The target is a peptidoglycan-binding domain-containing protein from Streptomyces. Its site combines a helical surface, largely hydrophobic but with some charged side chains, with neighboring loops and the end of the chain. The binder is a nanobody of 124 residues, and both chains are numbered sequentially, without an antibody numbering scheme. All structures and changes in binding described here are computational predictions, not laboratory measurements.

The target sequence is: MITRKRLALATATVALGSGLALGPAAGAFATAPQAAPARAAAEYSCANELYSGTAITKAGSPKKQVAEVQCLLKLFHGYSSLKADGLYGNKTHKAVYSFQKKKFPNKPSEWDGIVGKKTWAKLRAW

The starting nanobody is: QVQLQESGGGLVQAGGSLRLSCATSTHLSGVKAVAWFRQAPGKEREFVAVLKFRDGSTDYANSVKNRFTISRDNAKNTVYLQMNSLKPEDTAVYYCAAVPKFGLYIITGLSFNWGQGTQVTVSS

Folding the sequences together gives this model.
């Protein structure tokens, strides 16, 4: 694995972009065009069913399981700006939390941002 | 099962309009939703618009919002996609897909029956 550290070196780094954790100092970025940008971002089209089960779905869940949640929210529940990338990050968690508040308005214990059997049922009952 | 036929594609200049049609083999009362997807060369099929029949609600991809309108004509068993202010990036094969009300696909909302597609080409 090649780290993206830059020291005052004109070193070609293959395979990884020259991304660093961004700091406040914009001038700390050396323009190191050594890493090609990622080709197309891996994003699901939402054109096909990806997962039919009801397993708990949260951060770290399998990509297709997460993407199914994202596709259902995006296509059928009004979260049209949500990216269906199969990664259960902050945007997905917030969308699920918002969805749960809408679908379980008097049950705060259901608003955990995690997709269990009850939330799966609501995602599929549109 | 529902069978679909897209039509209305063609060549149009940027800024122009087209209306796509999706004729279904059954009365639309047997369908839960109809969606449009598109696929540009070398890309995955992407969502464009959906019409949900239970409450008549619609949703759109951000890239087409306020330019495209999905609608239906029950008498003709047809769903339309009106495309206005077309841009070269709208160039793609457009597919309609239906989710039937009943049958083996009721477990998930993403079990679509697909049409054959119609080509839309927007010249700059």
């Amino acid at each position: 694995m090649i780290t993206r550290k830059r020291l005052a070196l004109a070193t070609a780094t293959v395979a990884l972009g020259s991304g660093l954790a961004l700091g406040p100092a914009a001038g700390a970025f050396a323009t190191a065009p050594q890493a090609a940008p990622a080709r197309a971002a891996a994003e699901y089209s939402c054109a096909n069913e990806l997962y039919s089960g009801t397993a708990i779905t949260k951060a770290g869940s399998p990509k297709k399981q997460v993407a199914e949640v994202q596709c259902l929210l995006k296509l059928f529940h009004g979260y049209s700006s949500l990216k269906a990338d199969g990664l259960y990050g902050n945007k997905t968690h917030k969308a699920v939390y918002s969805f749960q508040k809408k679908k379980f308005p008097n049950k705060p214990s259901e608003w955990d941002g995690i997709v269990g059997k009850k939330t799966w049922a609501k995602l599929r009952a549109w | 099962q529902v069978q679909l036929q897209e039509s209305g594609g063609g060549l149009v200049q940027a800024g122009g309009s087209l209306r796509l049609s999706c004729a279904t083999s059954t009365h639309l009362s047997g369908v839960k939703a109809v969606a449009w997807f598109r696929q540009a060369p070398g890309k995955e099929r992407e969502f464009v618009a959906v019409l949900k029949f239970r409450d008549g609600s619609t949703d759109y991809a951000n890239s087409v919002k306020n330019r495209f309108t999905i609608s239906r004509d029950n008498a003709k068993n047809t769903v339309y996609l009106q495309m206005n202010s077309l841009k070269p990036e709208d160039t793609a094969v457009y597919y309609c897909a239906a989710v039937p009300k009943f049958g083996l696909y009721i477990i998930t909302g993403l079990s679509f029956n697909w049409g054959q597609g119609t080509q839309v080409t927007v010249s700059s």

In the starting model, the nanobody's Lys32 and Ala33 (CDR1) and Val99 (CDR3) rest against the target's terminal Trp126. Its Lys52 (CDR2), Leu110 and Phe112 (both CDR3) gather around target Phe76, while framework residues Phe37 and Trp114 cover target Ala47. Each variant is built on and compared with the reference, the best design up to that point.

For this binder, Phe112Leu in CDR3 is predicted to hinder binding. The original ring lies against target Phe76, whereas the leucine variant yields no reliable model of the complex. Leucine is still hydrophobic, so the loss may reflect its smaller size or lack of a flat aromatic face.

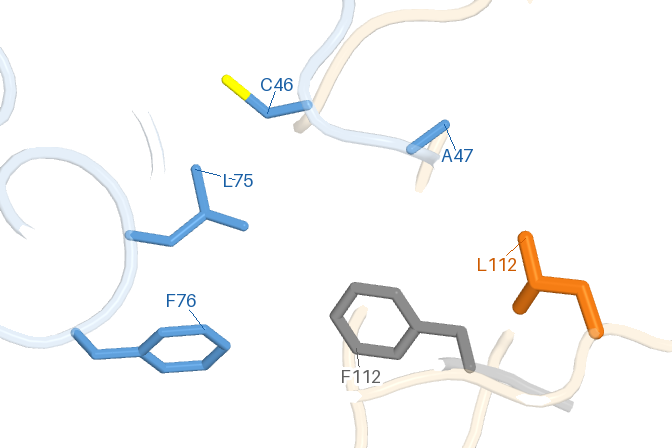
Phe112Leu is overlaid on the reference pose near target Cys46, Ala47, Leu75 and Phe76, with the old side chain gray, the new one orange and target residues blue. Here and below, any dashes link polar atoms that lie close in one sampled model; the description keeps to bonds found in a majority of the models.

When Gly109Phe is present in CDR3, the binder's hold on the target is expected to loosen. The glycine only grazes target Leu72, and with phenylalanine no dependable pose emerges. A rigid ring may be hard to accommodate here, although the contacts do not establish this.

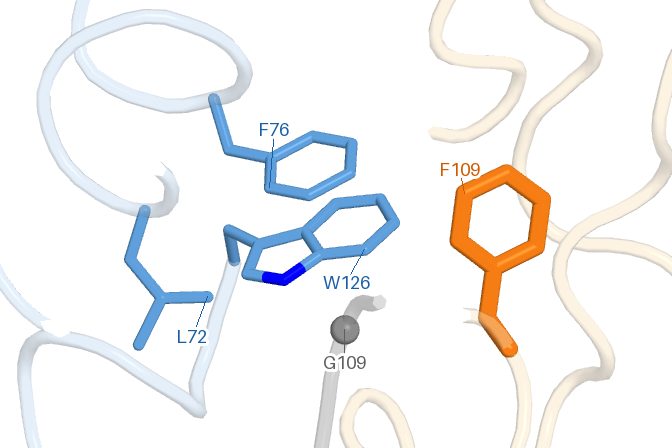
Gly109Phe is overlaid on the reference pose near target Leu72, Phe76 and Trp126.

With Leu110Arg in CDR3, the modelled association improves. Leucine packs against target Cys71 and Phe76. Arginine keeps that packing, extends it to Cys46 and Glu49, donates hydrogen bonds to the backbone of Cys46 and Asn48, and forms a salt bridge with Glu68. Its long stem and polar tip appear to suit a hydrophobic patch edged by hydrogen-bond acceptors. Elsewhere, binder Tyr60 gains a backbone hydrogen bond to target Ser80. This variant becomes the reference.

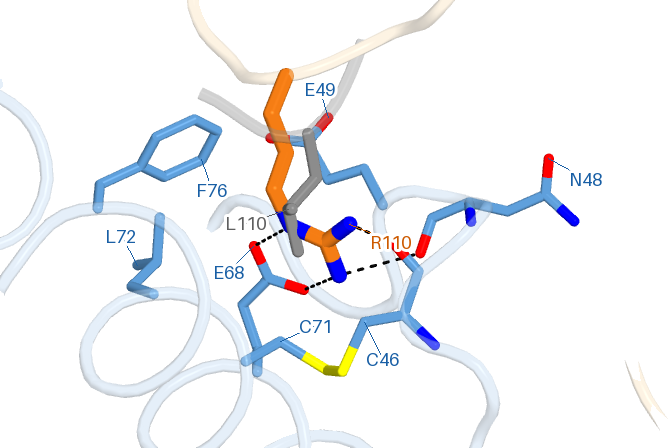
Leu110Arg is shown with target Cys46, Asn48, Glu49, Glu68, Cys71, Leu72 and Phe76.

The predicted effect of Arg54Tyr + Phe112Met is strongly unfavorable. In the reference, Arg54 of CDR2 brushes target Ala125 and Trp126, and Phe112 now lies against target Leu75. The variant cannot be placed with confidence, and the loss cannot be assigned to either substitution.

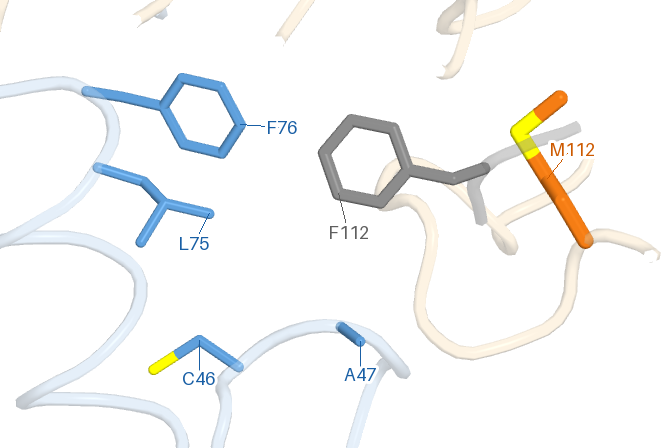
Phe112Met, from the paired variant, is overlaid on the reference pose near target Cys46, Ala47, Leu75 and Phe76.

Arg110Glu is computed to disfavor complex formation strongly. No credible pose replaces the arginine's packing, hydrogen bonds and salt bridge. Glutamate would bring negative charge close to target Glu49 and Glu68 and cannot donate hydrogen bonds to backbone carbonyls, which plausibly explains the result.

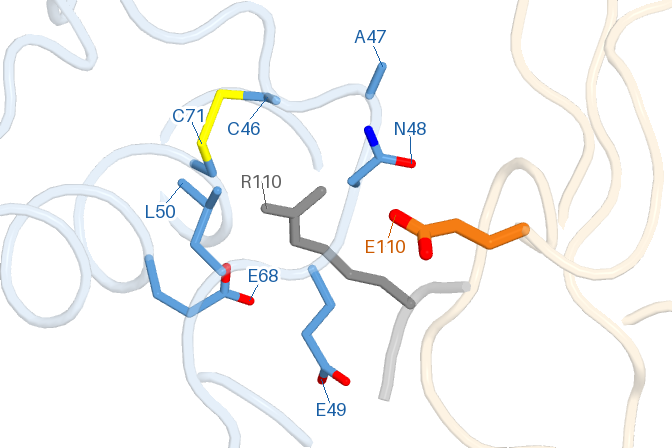
Arg110Glu is overlaid on the reference pose near target Cys46, Ala47, Asn48, Glu49, Leu50, Glu68 and Cys71.

For this binder, Val50Ser in CDR2 greatly hinders predicted binding. Valine sits against target Phe76, and the serine variant has no well-defined pose. A small hydroxyl side chain probably leaves that ring without the nonpolar cover valine provides.

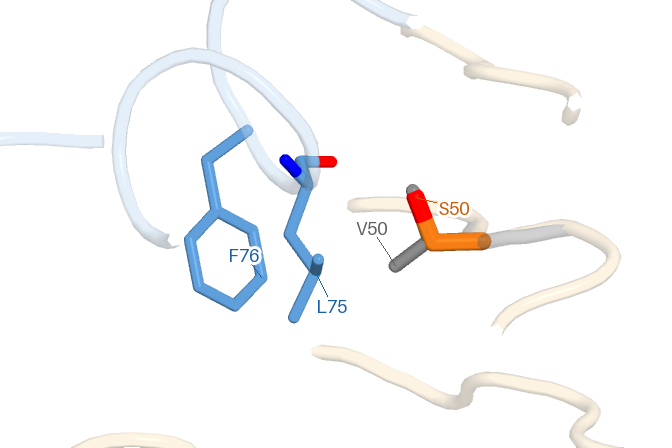
Val50Ser is overlaid on the reference pose near target Leu75 and Phe76.

With Gly109Leu present, the binder's grip is expected to stay about the same. Glycine lightly touches target Glu49 and Trp126, while leucine packs against Trp126 in a different pose. The position can therefore accept a sizeable side chain, but the added contact brings no net gain, and the reference keeps glycine.

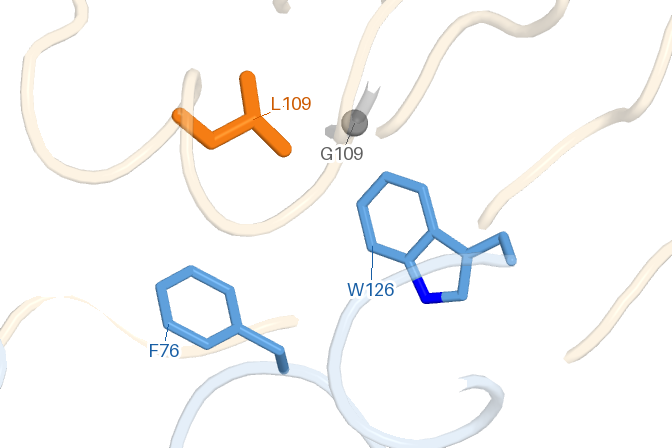
Gly109Leu is shown near target Phe76 and Trp126, with the reference binder overlaid on the new pose.

With Phe112Ile, the modelled association deteriorates sharply. The ring's contact with target Leu75 gives way to an uncertain pose. Isoleucine is nonpolar but shorter and branched near the backbone, so hydrophobicity alone seems insufficient here.

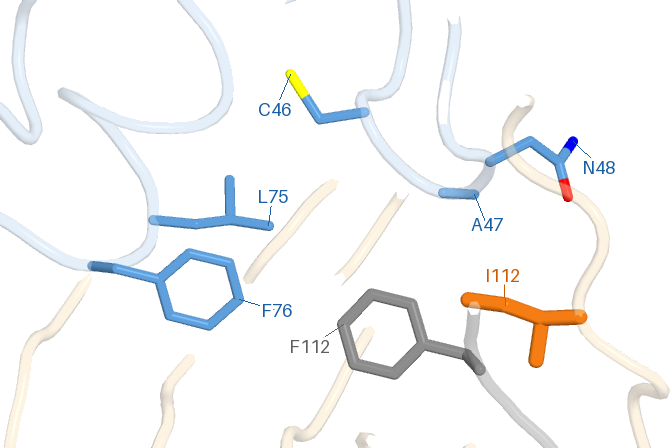
Phe112Ile is overlaid on the reference pose near target Cys46, Ala47, Asn48, Leu75 and Phe76.

Phe112Leu, now in the Arg110 background, is predicted to be highly unfavorable. The ring that meets target Leu75 is removed, and again no trustworthy pose results. Arginine at position 110 evidently does not compensate for its absence.

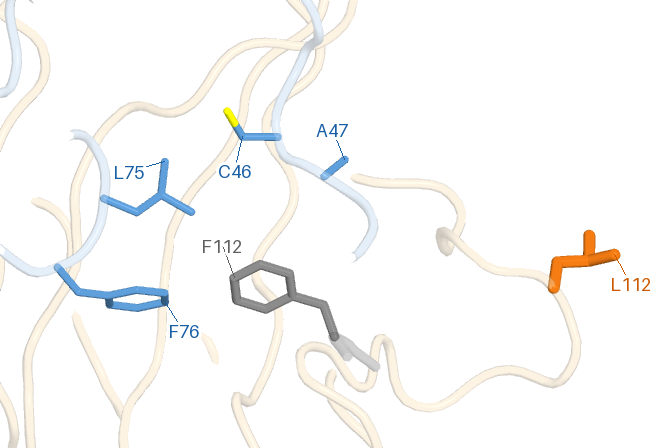
Phe112Leu is overlaid on the Arg110 reference pose near target Cys46, Ala47, Leu75 and Phe76.

Leu104Gly + Arg110Leu, both in CDR3, likely disfavors complex formation in the model. Position 104 makes no persistent target contact with either residue, while Leu110 retains only packing against target Glu49. The pose shifts: binder Tyr105, Ile106 and Ile107 reach target Arg124, Trp126 and Ser52, respectively, and binder Asn62 leaves target Ser81. Losing the arginine's polar contacts is a plausible cause, but glycine may also alter the loop.

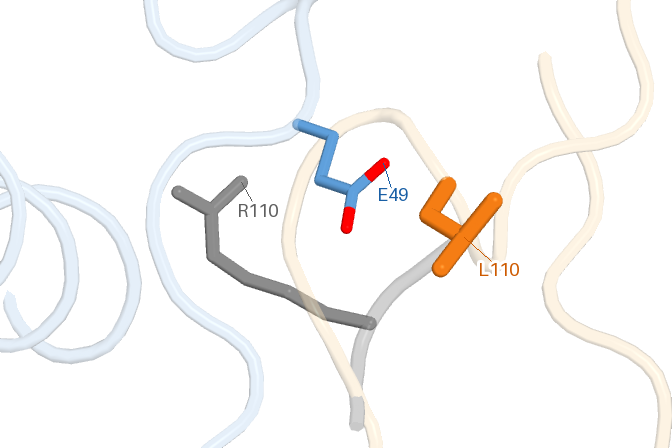
Arg110Leu, from the paired variant, is shown near target Glu49, with the reference binder overlaid on the new pose.

For this binder, Phe112Asn is predicted to hinder binding severely. A small polar amide replaces the ring against target Leu75, and the complex is no longer modelled reliably. Like leucine and isoleucine, asparagine presumably cannot reproduce the broad surface of phenylalanine.

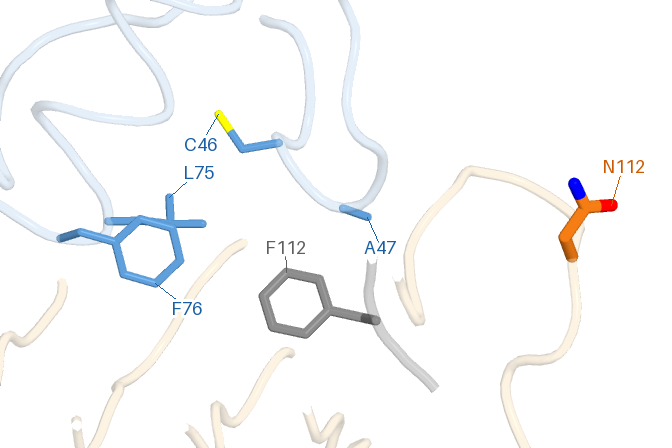
Phe112Asn is overlaid on the reference pose near target Cys46, Ala47, Leu75 and Phe76.

When Gly109Ser + Arg110Tyr is present, the binder's hold is expected to loosen greatly. The pair replaces both the glycine that skims target Glu49 and Trp126 and the arginine bridging to Glu68. No convincing pose remains, and the roles of the two substitutions cannot be separated.

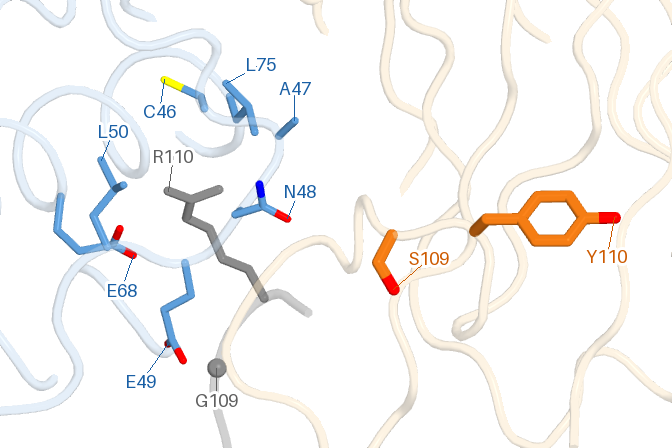
Gly109Ser + Arg110Tyr is overlaid on the reference pose near target Cys46, Ala47, Asn48, Glu49, Leu50, Glu68 and Leu75.

With Arg54Ile, the computed association deteriorates. Arginine only brushes target Ala125 and Trp126, and isoleucine makes no lasting contact, yet the pose shifts. Binder Glu44 and Asp59 gain salt bridges to target Lys74 and Lys102, respectively, and binder Phe47 meets target Phe76. Meanwhile, binder Lys32 leaves target Trp126, and binder Phe37 leaves target Cys46 and Ala47. The new contacts apparently do not repay the lost packing, though why this peripheral substitution moves the binder is unclear.

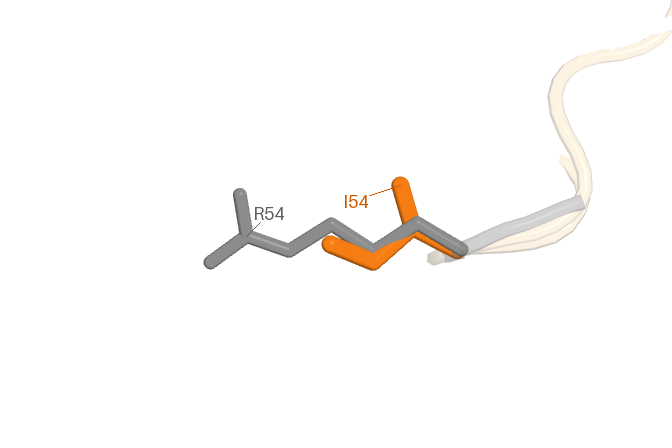
Arg54Ile is shown with the reference binder overlaid on the new pose and no target residue close enough to be drawn.

The predicted effect of Asp59Tyr in CDR2 is strongly favorable. Aspartate makes only glancing contact with the target from Leu75 to Gly78, whereas tyrosine packs against Phe76, His77 and Gly78. A broad, neutral ring probably covers this helix end better than a short carboxylate. Binder Thr108 also gains packing against target Glu49, while Arg110 shifts its packing from Glu49 to Glu68. This variant becomes the reference.

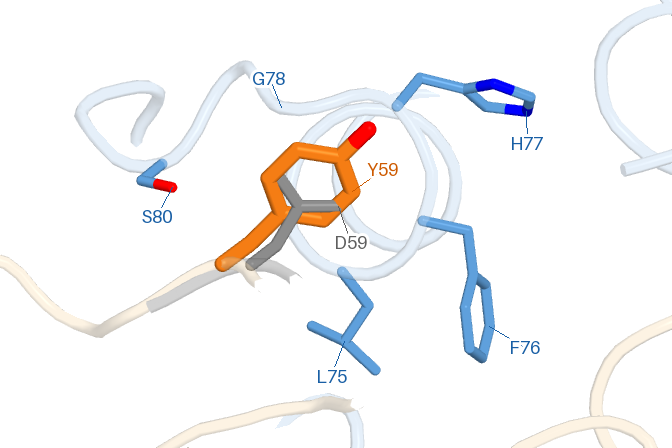
Asp59Tyr is shown with target Leu75, Phe76, His77, Gly78 and Ser80.

Arg110Tyr + Ser111His in CDR3 likely favors complex formation, according to the prediction. Tyrosine gives up the salt bridge to target Glu68 but still hydrogen-bonds to the Cys46 backbone and packs against Asn48, Leu72 and Phe76. Ser111 grazes target Glu49, and His111 has no stable contact. Binder Phe112 gains packing against target Ala47, while Thr108 loses its packing against target Glu49 and Gly109 its backbone hydrogen bond to target Trp126.

The salt bridge is thus dispensable in this setting, perhaps because tyrosine also combines a nonpolar body with a hydrogen-bond donor. Neither substitution can be credited alone, and the contrast with Gly109Ser + Arg110Tyr could arise from position 59, 109 or 111. The pair is carried into the reference.

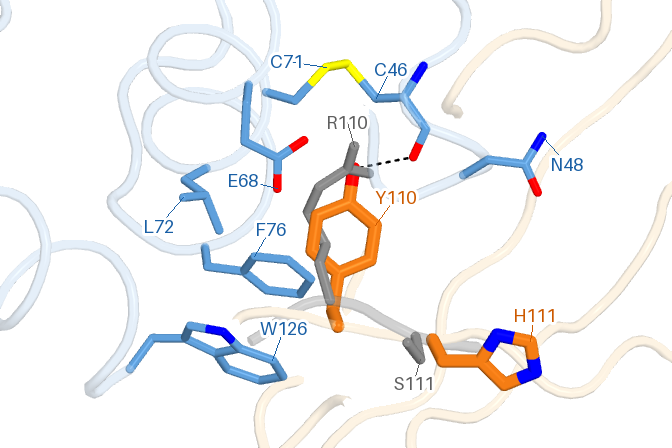
Arg110Tyr + Ser111His is shown with target Cys46, Asn48, Glu68, Cys71, Leu72, Phe76 and Trp126.

For this binder, Val99Thr + Phe112Met is predicted to hinder binding. Threonine preserves valine's contact with target Trp126, but methionine only skims target Ala47, Leu75 and Phe76, where phenylalanine packs against the first two. Looser packing at position 112 would fit the earlier variants, although the added polarity at position 99 may contribute.

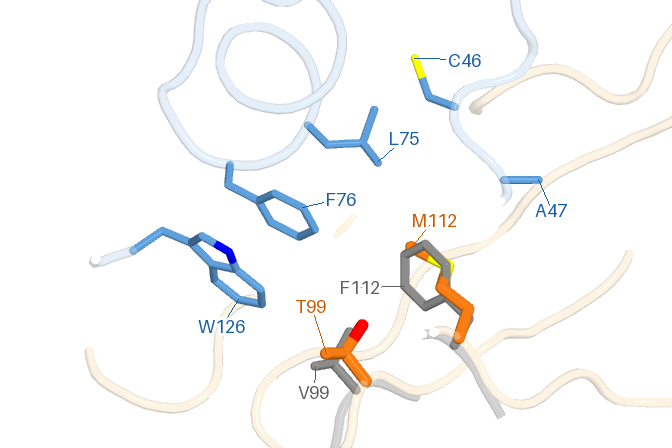
Val99Thr + Phe112Met is shown with target Cys46, Ala47, Leu75, Phe76 and Trp126.

When Lys52Glu is present in CDR2, the binder's hold is expected to weaken drastically. Lysine lies against target Phe76 and Trp126 and hydrogen-bonds to the Phe76 backbone, while the glutamate variant has no reliable pose. The shorter, acidic side chain probably can replace neither the packing nor the donated hydrogen bond.

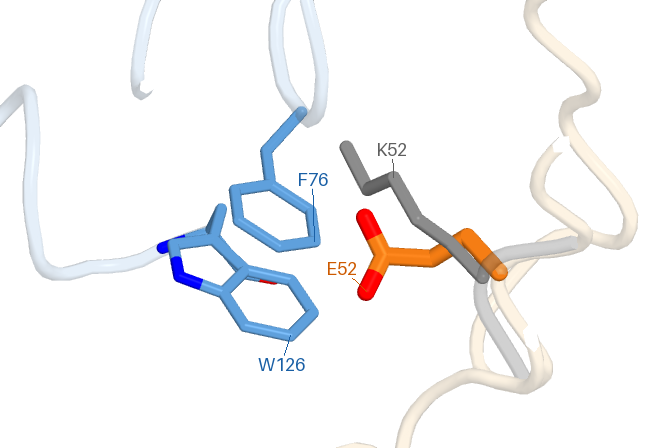
Lys52Glu is overlaid on the reference pose near target Phe76 and Trp126.

The best design overall carries Asp59Tyr + Leu110Tyr + Ser111His relative to the start. Its interface is modelled with confidence, and its predicted binding is far better than that of the starting nanobody.

Its sequence is: QVQLQESGGGLVQAGGSLRLSCATSTHLSGVKAVAWFRQAPGKEREFVAVLKFRDGSTYYANSVKNRFTISRDNAKNTVYLQMNSLKPEDTAVYYCAAVPKFGLYIITGYHFNWGQGTQVTVSS

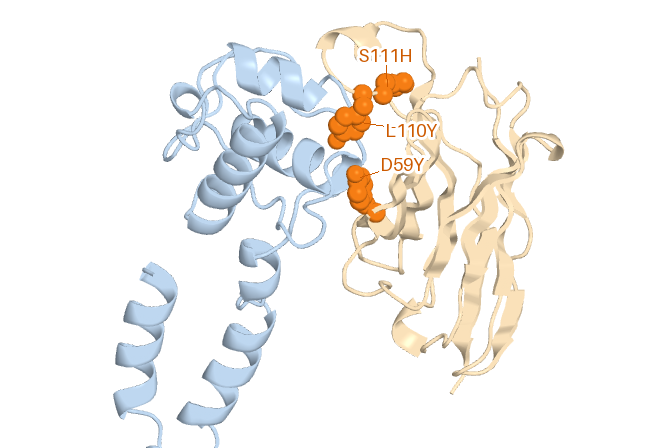
The whole final complex is shown with the target pale blue, the binder pale orange and the side chains that differ from the start as orange spheres.

The predictions favor a binder that surrounds target Phe76 while covering Trp126 and the Cys46–Ala47 loop. Around Phe76, they favor nonpolar valine at binder position 50, lysine at 52 for its reach and backbone hydrogen bond, and tyrosine at 59. Position 110 appears to suit a large side chain that both packs and donates a hydrogen bond to the target's Cys46 backbone: arginine, or tyrosine alongside Tyr59 and His111. Position 112 does best with phenylalanine against target Ala47 and Leu75. Binder Lys32, Ala33 and Val99 cover target Trp126, and Phe37 and Trp114 cover target Ala47, although none of these is varied alone. The predictions argue against glutamate at 52 or 110, serine at 50, isoleucine at 54, phenylalanine at 109 and nonaromatic replacements at 112.